# Reading an antibody interface against an HPr family protein

The target is an HPr family phosphocarrier protein from Bacillaceae: MKVIQSKSFTYKEPINLEKVYQLFNKVKSYQSNLFLCKNGLFTKGKTLVSLVSFFLTLRKGDSFVLILEGIDADQAVEVLADF

The starting binder is an antibody Fv: VH: EVQLQESGPSLVKPSQTLSLTCSVTGDSFSSGAWSWIRKFPGNKLEYMGYIKNGDKTEYHPSLKSRISITRDTSKNQHYLQLSSVTTEDTATYYCANGNLYYWGEGTLVTVSA VL: DIVLTQSPATLSVTPGDSVSLSCRASQSVNVILHWYQQKSHESPRLLIKYAQLLMSGIPSRFSGSGSGTDFTLSINSVETEDFGMYFCQQGQYSPVTFGGGTKLEIK

Computed backbone of the complex, before any changes:
Amino acid sequence: MKVIQSKSFTYKEPINLEKVYQLFNKVKSYQSNLFLCKNGLFTKGKTLVSLVSFFLTLRKGDSFVLILEGIDADQAVEVLADF
Amino acid sequence: EVQLQESGPSLVKPSQTLSLTCSVTGDSFSSGAWSWIRKFPGNKLEYMGYIKNGDKTEYHPSLKSRISITRDTSKNQHYLQLSSVTTEDTATYYCANGNLYYWGEGTLVTVSA
Amino acid sequence: DIVLTQSPATLSVTPGDSVSLSCRASQSVNVILHWYQQKSHESPRLLIKYAQLLMSGIPSRFSGSGSGTDFTLSINSVETEDFGMYFCQQGQYSPVTFGGGTKLEIK
């Protein structure tokens, strides 16, 4: 579905806060909303604080999903290719 | 608050083209994506396809040869055309927004000689 | 195509009972699994998106869980207005597909 795009990740190393900041700023330029999900936790990535808080809950080996929802989700999902 | 309403004939003869209109109320019609879904007798739901900005469409592969979804942004309407219908196309037809979060009331279309 | 198998086909309960409805996908759909309620002569109503996110206006007695291939919709203390059909829907892969439904009916 072109208006919902998702990508799964395995958390391997502690995330660099600069990478989280870049993700936030890149996604902000699109009309799509970012959601972040792992078992038992679902977060709307509306603010940088919400993104940082989500990533701080992860342990090595955890699986998580980033979701883009909106009219330009198929374009916005390209932001996730370098993440 | 997006609201959707289907309209069109309730009876279509085999081999004819089924044509339905979806009227949308809300701010973002021209920037939105709009879908068609049908429910067969026996409660089976089938996603038919969508249209979005730039008149980009994606159709269910089984319908690709017979389906056309179009829109008129000046009327806030999008349209379903399904050609060469048979009795197997008898269903309740729904329009919805692109992520299927808001649905119209549905309209029963019977294909019968 | 992704096949969504819902079970049971029919669930007969008394108001006040707690129930769970199952949806299984033929391959992983991550968390892109939505739950709808459809009552007689009404259109589908979205209850839960992304497996677990409760939509605004939906009573808190509804909850969802699961990821990958196995998903559950739970209703804690069923009320009389909850009877009807429940469908799951996946949006991870084209074409979008729906489950065959579970009918929740009064015992």

The site spans the target's N-terminal residues, strands carrying Ile4, Ser6, Phe42, Val65, Ile67 and Glu69, a loop with Ile71, and a helix with Asp74. The prefixes H: and L: mark the antibody's heavy and light chains, each numbered sequentially, and unprefixed residues are the target's. Every complex here is modelled, and every outcome is computed rather than measured.

## L:asparagine 30 to leucine

In CDR-L1, L:Asn30 hydrogen-bonds to Ser8. What happens when a hydrocarbon replaces its amide?

Prediction: Computed binding goes up, and this mutant becomes the best design so far. L:Leu30 rests against Ser8 and Val65. Covering the nonpolar valine is probably worth more than the lost hydrogen bond.

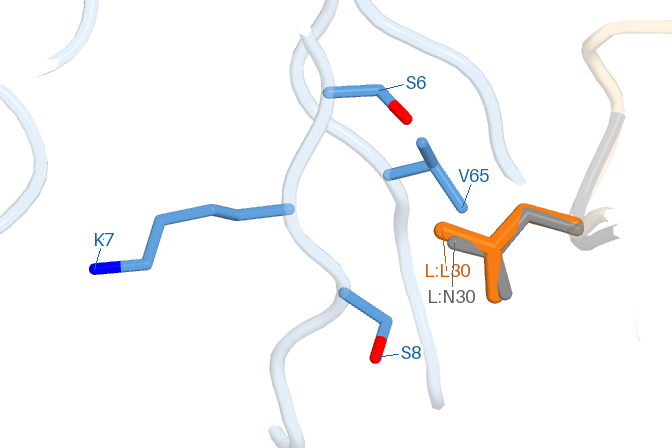
L:asparagine 30 to leucine near Ser8 and Val65, with the old side chain gray, the new one orange and target residues blue. The close-ups each come from a single predicted structure, whose polar contacts are dashed; the description keeps to bonds found in a majority of the models.

## L:tyrosine 50 to isoleucine, L:leucine 53 to threonine

In CDR-L2, L:Tyr50 lies against Ile4, Phe35, Phe42, Ile67 and Glu69, hydrogen-bonding to the glutamate. L:Leu53 also touches Phe42. How do smaller, beta-branched residues fare?

Prediction: Predicted binding is far weaker. No reliable complex emerges to inspect. Losing the broad ring may uncover the hydrophobic patch, but the two swaps cannot be separated.

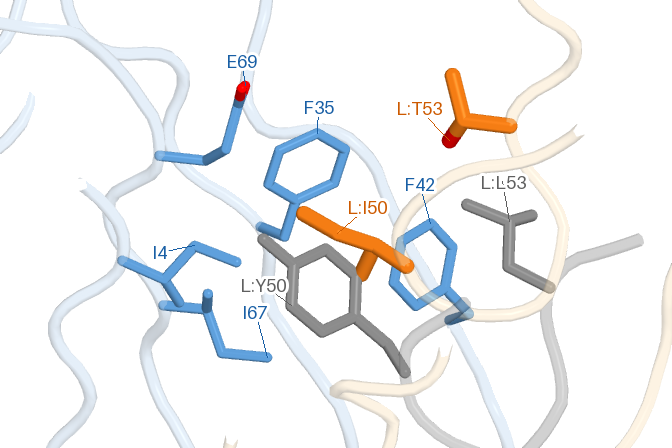
L:tyrosine 50 to isoleucine and L:leucine 53 to threonine, with Ile4, Phe42, Ile67 and Glu69.

## H:asparagine 99 to arginine, L:tyrosine 50 to lysine

H:Asn99 in CDR-H3 contacts Ile4, while L:Tyr50 spans the hydrophobic patch and Glu69. What do two positive charges do near this glutamate?

Prediction: The pair is predicted to diminish binding sharply, leaving the antibody's placement uncertain. Burying charges among nonpolar residues may cost more than any attraction to Glu69 repays.

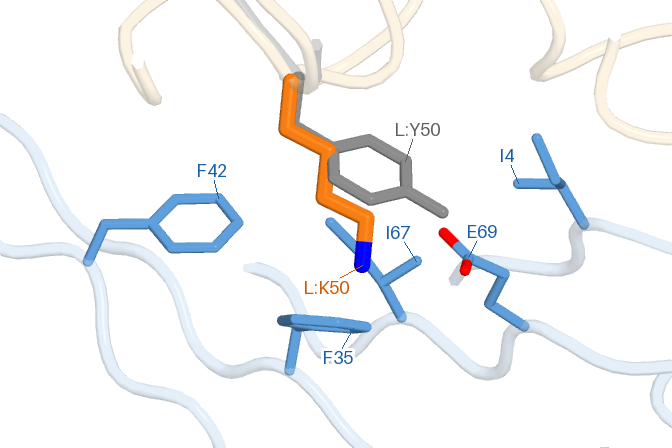
An overlay of L:tyrosine 50 to lysine, with Ile4, Phe42, Ile67 and Glu69.

## H:lysine 52 to methionine, L:serine 94 to glycine

H:Lys52 in CDR-H2 forms a salt bridge with Asp74, leans on Ile71 and hydrogen-bonds to its backbone. L:Ser94 in CDR-L3 grazes Met1. Does the charge matter?

Prediction: Computed binding drops steeply. H:Met52 still touches Ile71 but makes neither polar interaction, and L:Gly94 has no lasting contact. The missing amino group is the likelier cause, though glycine could also loosen its loop.

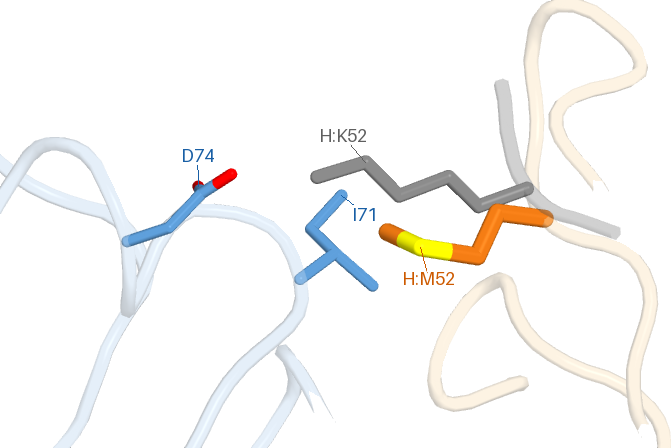
H:lysine 52 to methionine, with Ile71 and Asp74.

## H:tyrosine 50 to arginine, L:leucine 30 to histidine

H:Tyr50 in CDR-H2 presses against Lys2, and L:Leu30 against Ser8 and Val65. How do more polar side chains suit these spots?

Prediction: Predicted binding is much weaker, with no trustworthy binding geometry. Arginine might repel Lys2, and histidine might cover Val65 poorly. Either or both could be responsible.

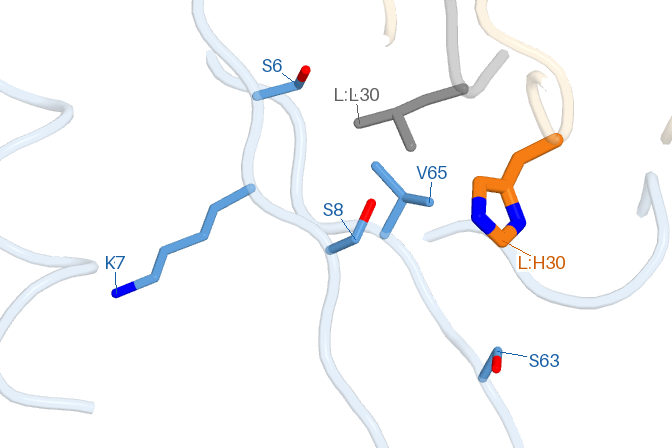
L:leucine 30 to histidine, with Ser6, Lys7, Ser8 and Val65.

## H:tyrosine 50 to serine, H:asparagine 99 to glutamine

H:Tyr50 meets Lys2, and H:Asn99 meets Ile4. What follows from shrinking one and lengthening the other?

Prediction: The swaps are predicted to boost binding, and both are carried forward. H:Ser50 contacts Met1, while H:Gln99 reaches Val3, Ile4 and Glu69. Met1 trades H:Leu100 and L:Val96 for H:Lys52, and L:Gln92 gains a backbone hydrogen bond with Lys2. Serine may make room for the N-terminus as glutamine extends the packing, though neither is tested alone.

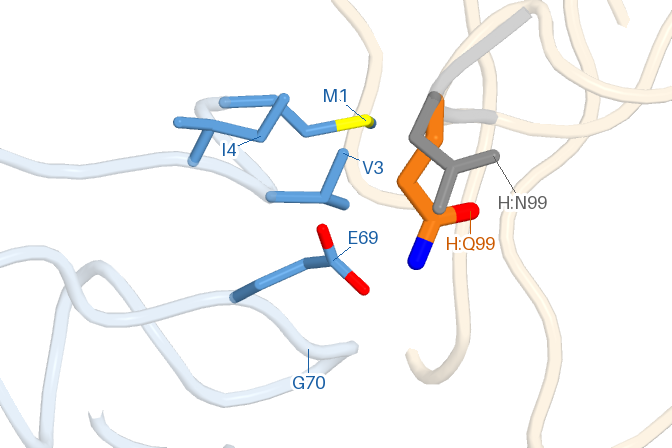
H:asparagine 99 to glutamine, with Val3, Ile4 and Glu69.

## H:glycine 98 to aspartate, H:tyrosine 101 to leucine

In CDR-H3, H:Gly98 brushes Val3, and H:Tyr101 both lies against Glu69 and hydrogen-bonds to it. What if the loop gains an acid and trades a ring for leucine?

Prediction: Computed binding goes down a long way. H:Asp98 touches Val3, but H:Leu101 makes no stable contact. H:Gln99 bonds to Glu69 and lets go of Val3 and Ile4. Both the lost tyrosine and an acid beside nonpolar Val3 are plausible costs.

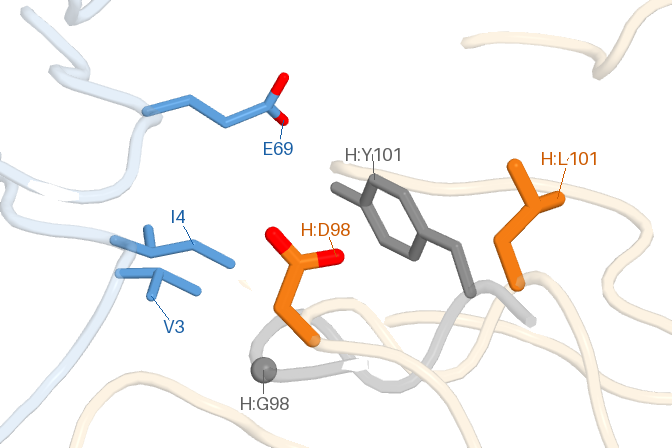
H:tyrosine 101 to leucine and H:glycine 98 to aspartate, with Val3, Ile4 and Glu69.

## H:alanine 33 to valine, L:tyrosine 50 to phenylalanine

H:Ala33 in CDR-H1 skims Val3 and Ile71. L:Tyr50 covers its patch and bonds to Glu69. How much does its hydroxyl contribute?

Prediction: Predicted binding is about the same, and neither swap is kept. L:Phe50 retains the ring's packing without the hydrogen bond. H:Val33 meets Met1, Val3 and Ile71, while H:Lys52 stops packing against Ile71 and L:Val31 leaves Cys37. The hydroxyl seems dispensable, unless valine offsets its loss.

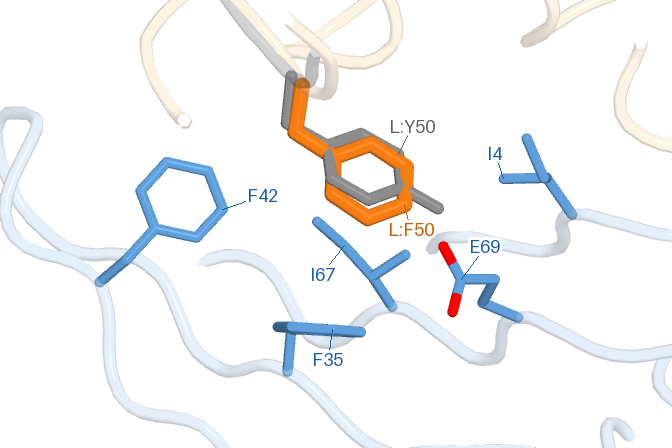
L:tyrosine 50 to phenylalanine, with Ile4, Phe35, Phe42, Ile67 and Glu69.

## L:leucine 30 to tyrosine, L:tyrosine 93 to glutamine

L:Leu30 sits on Ser8 and Val65, and L:Tyr93 in CDR-L3 just reaches Lys2. What comes of adding a ring to one loop and removing one from another?

Prediction: This mutant is predicted to diminish binding greatly, and its position on the target is unresolved. Like histidine, tyrosine may fit poorly where leucine sits, but both rings arrive with a second swap.

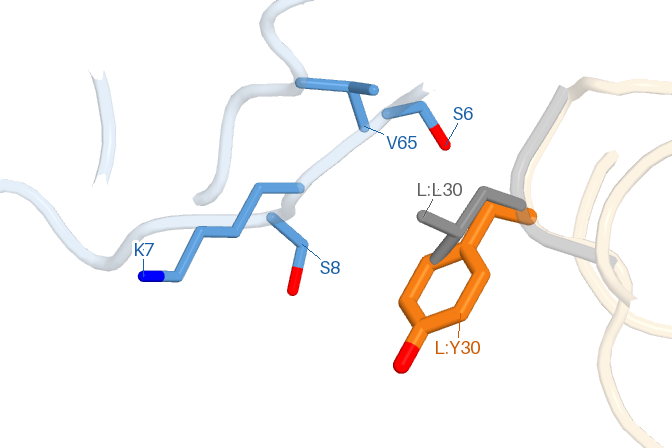
An overlay of L:leucine 30 to tyrosine, with Ser6, Lys7, Ser8 and Val65.

## L:lysine 49 to tyrosine, L:serine 94 to aspartate

The framework residue L:Lys49 forms a salt bridge with Glu69, and L:Ser94 now grazes Lys2. How does the interface respond to rearranged charges?

Prediction: Computed binding falls heavily. The antibody docks differently, with L:Tyr49 touching Ile4 and Glu69 and hydrogen-bonding to the latter. L:Asp94 finds no regular partner. The added bulk or the more negative charge may disturb the earlier fit.

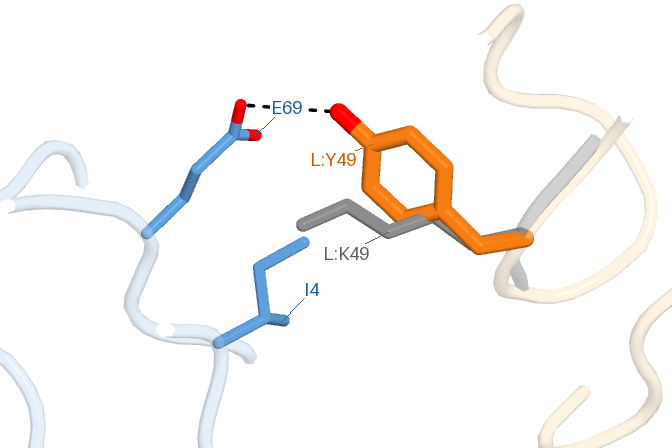
An overlay of L:lysine 49 to tyrosine, with Ile4 and Glu69.

## H:alanine 33 to proline

H:Ala33 makes only glancing contact with Val3 and Ile71. What does a rigid residue do here?

Prediction: Predicted binding is weaker. H:Pro33 reaches Met1, Val3 and Ile71, as valine does. However, H:Lys52 loses both its packing and its backbone hydrogen bond with Ile71, and H:Gln99 leaves Ile4. Proline's constrained backbone may unsettle these neighbors.

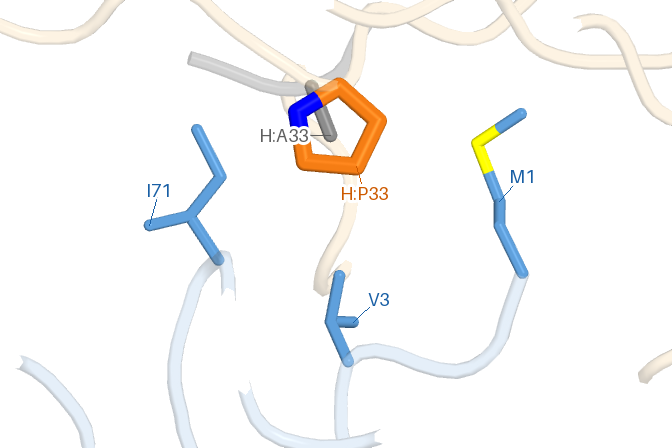
H:alanine 33 to proline, with Met1, Val3 and Ile71.

## H:serine 31 to glycine

H:Ser31 in CDR-H1 lightly touches Ile71. Does its side chain count?

Prediction: Computed binding is essentially unchanged, so serine stays. H:Gly31 keeps the same faint contact, suggesting that the side chain contributes little.

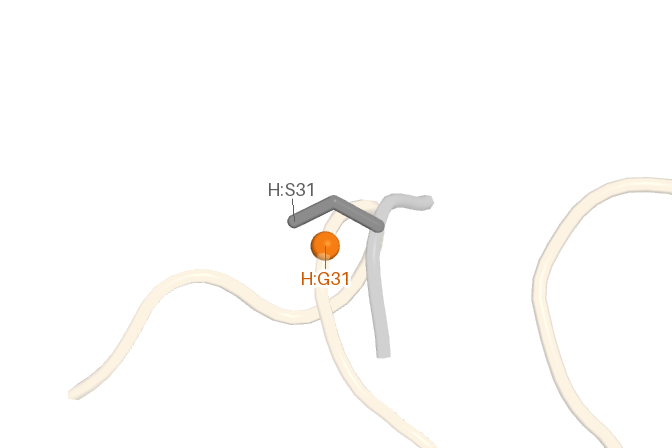
H:serine 31 to glycine, with no target residue near enough to draw.

## H:tyrosine 101 to histidine, L:glutamine 52 to methionine

H:Tyr101 holds Glu69. L:Gln52 in CDR-L2 contacts Gly40 and Phe42 and hydrogen-bonds to the Gly40 backbone. Can a smaller ring and a nonpolar chain stand in?

Prediction: Together they are predicted to diminish binding. H:His101 makes no persistent contact, and L:Met52 keeps the packing without the hydrogen bond. L:Leu53 picks up Lys44, while H:Gln99 loses Ile4. Histidine, like leucine, may be too short to engage Glu69, though either lost bond could matter.

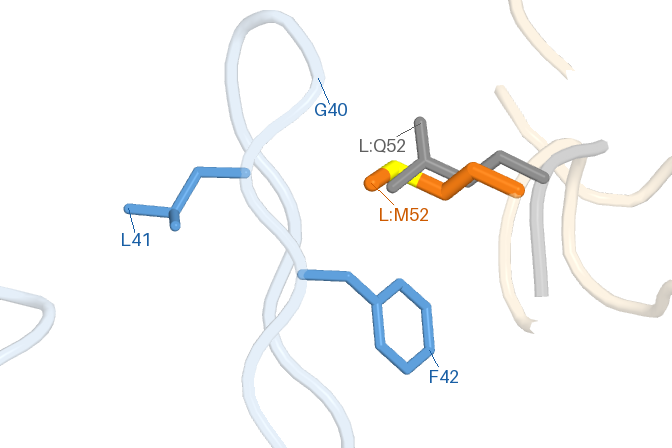
L:glutamine 52 to methionine, with Gly40, Leu41 and Phe42.

## H:isoleucine 51 to valine, L:tyrosine 50 to asparagine

H:Ile51 in CDR-H2 scarcely meets Met1, whereas L:Tyr50 engages the hydrophobic patch and Glu69. What happens with a small amide in place of the ring?

Prediction: Predicted binding holds roughly level, and the best design so far stands. The antibody sits differently, with L:Asn50 hydrogen-bonding to Ser6 and touching Ile67, and H:Val51 out of steady contact. The new arrangement may compensate, so asparagine need not be doing the ring's job.

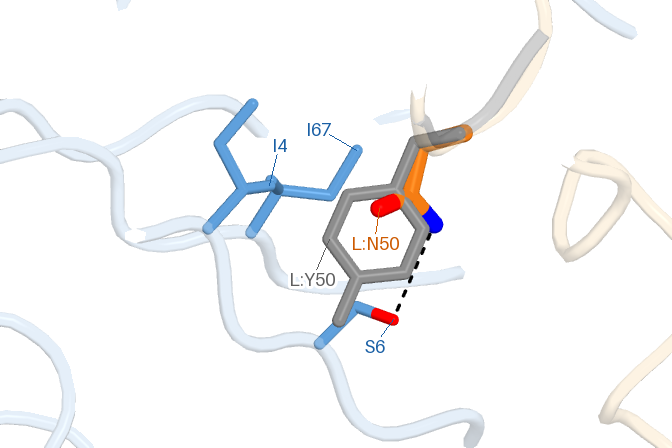
An overlay of L:tyrosine 50 to asparagine, with Ile4, Ser6 and Ile67.

## H:glycine 32 to glutamine, L:leucine 53 to valine

H:Gly32 in CDR-H1 brushes Ile71, and L:Leu53 rests on Phe42. What is the effect of enlarging one and trimming the other?

Prediction: Predicted binding is stronger, and both swaps are kept. H:Gln32 still only brushes Ile71, and L:Val53 stays on Phe42. H:Asn53 gains contact with Ile71, but L:Lys49 loses its salt bridge, L:Tyr50 leaves Phe35 and L:Gln52 leaves Phe42. These contacts do not readily explain the gain.

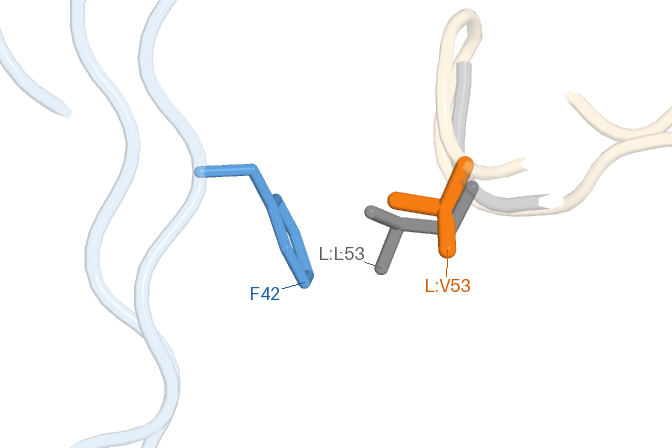
L:leucine 53 to valine, with Phe42.

## H:glutamate 58 to glutamine, L:tyrosine 50 to leucine

H:Glu58 in CDR-H2 touches Met1 and hydrogen-bonds to its backbone. L:Tyr50 now covers Ile4, Phe42 and Ile67 and bonds to Glu69. Are a neutral amide and an aliphatic chain equivalent to these?

Prediction: Computed binding goes down, so neither swap stays. H:Gln58 touches Met1 without the hydrogen bond, and L:Leu50 reaches only Phe42. L:Val31 gains Ile67, L:Lys49 regains Glu69 and L:Gln52 bonds to Gly40, but H:Lys52 loses its bridge to Asp74. Reduced coverage of the patch and the lost polar bonds probably share the cost.

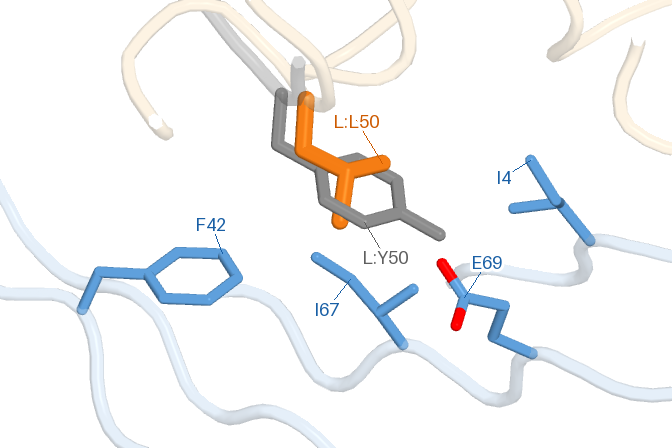
L:tyrosine 50 to leucine, with Ile4, Phe42, Ile67 and Glu69.

## What does this target want from a binder?

The best design overall carries L:Leu30, H:Ser50, H:Gln99, H:Gln32 and L:Val53. Its predicted binding is far stronger than at the start, and its interface is modelled with confidence.

Its sequence is: VH: EVQLQESGPSLVKPSQTLSLTCSVTGDSFSSQAWSWIRKFPGNKLEYMGSIKNGDKTEYHPSLKSRISITRDTSKNQHYLQLSSVTTEDTATYYCANGQLYYWGEGTLVTVSA VL: DIVLTQSPATLSVTPGDSVSLSCRASQSVLVILHWYQQKSHESPRLLIKYAQVLMSGIPSRFSGSGSGTDFTLSINSVETEDFGMYFCQQGQYSPVTFGGGTKLEIK

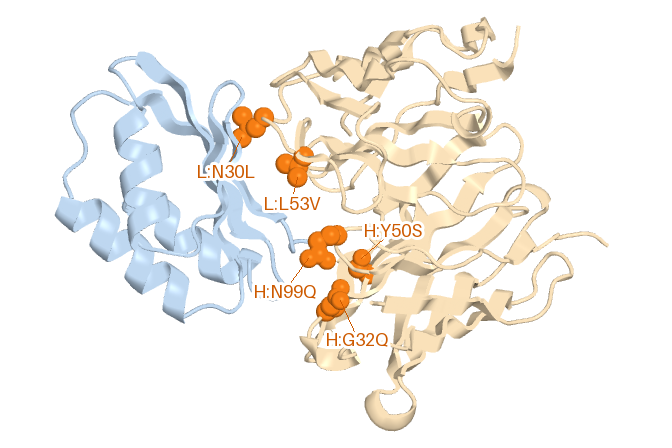
The final complex, with the target pale blue, the binder pale orange and side chains that differ from the start as orange spheres.

The predictions favor nonpolar cover for the target's strands: an aromatic ring at L:50 over Ile4, Phe42 and Ile67, leucine at L:30 against Val65, and valine or leucine at L:53 on Phe42. L:Ile32 adds packing against Ile4 and Ile67, though it is never varied. Asparagine at L:50 keeps pace only in another binding arrangement.

They also favor well-placed polar partners: H:Lys52 for Asp74 and the Ile71 backbone, H:Tyr101 for Glu69, and H:Glu58 for the Met1 backbone. Near the N-terminus, they prefer small H:Ser50 together with the longer, neutral H:Gln99.

The models argue against proline at H:33. Less certainly, because the evidence comes from paired swaps, they disfavor aliphatic or charged replacements for L:Tyr50, rings at L:30, tyrosine at L:49, arginine at H:50 and new charges in CDR-H3.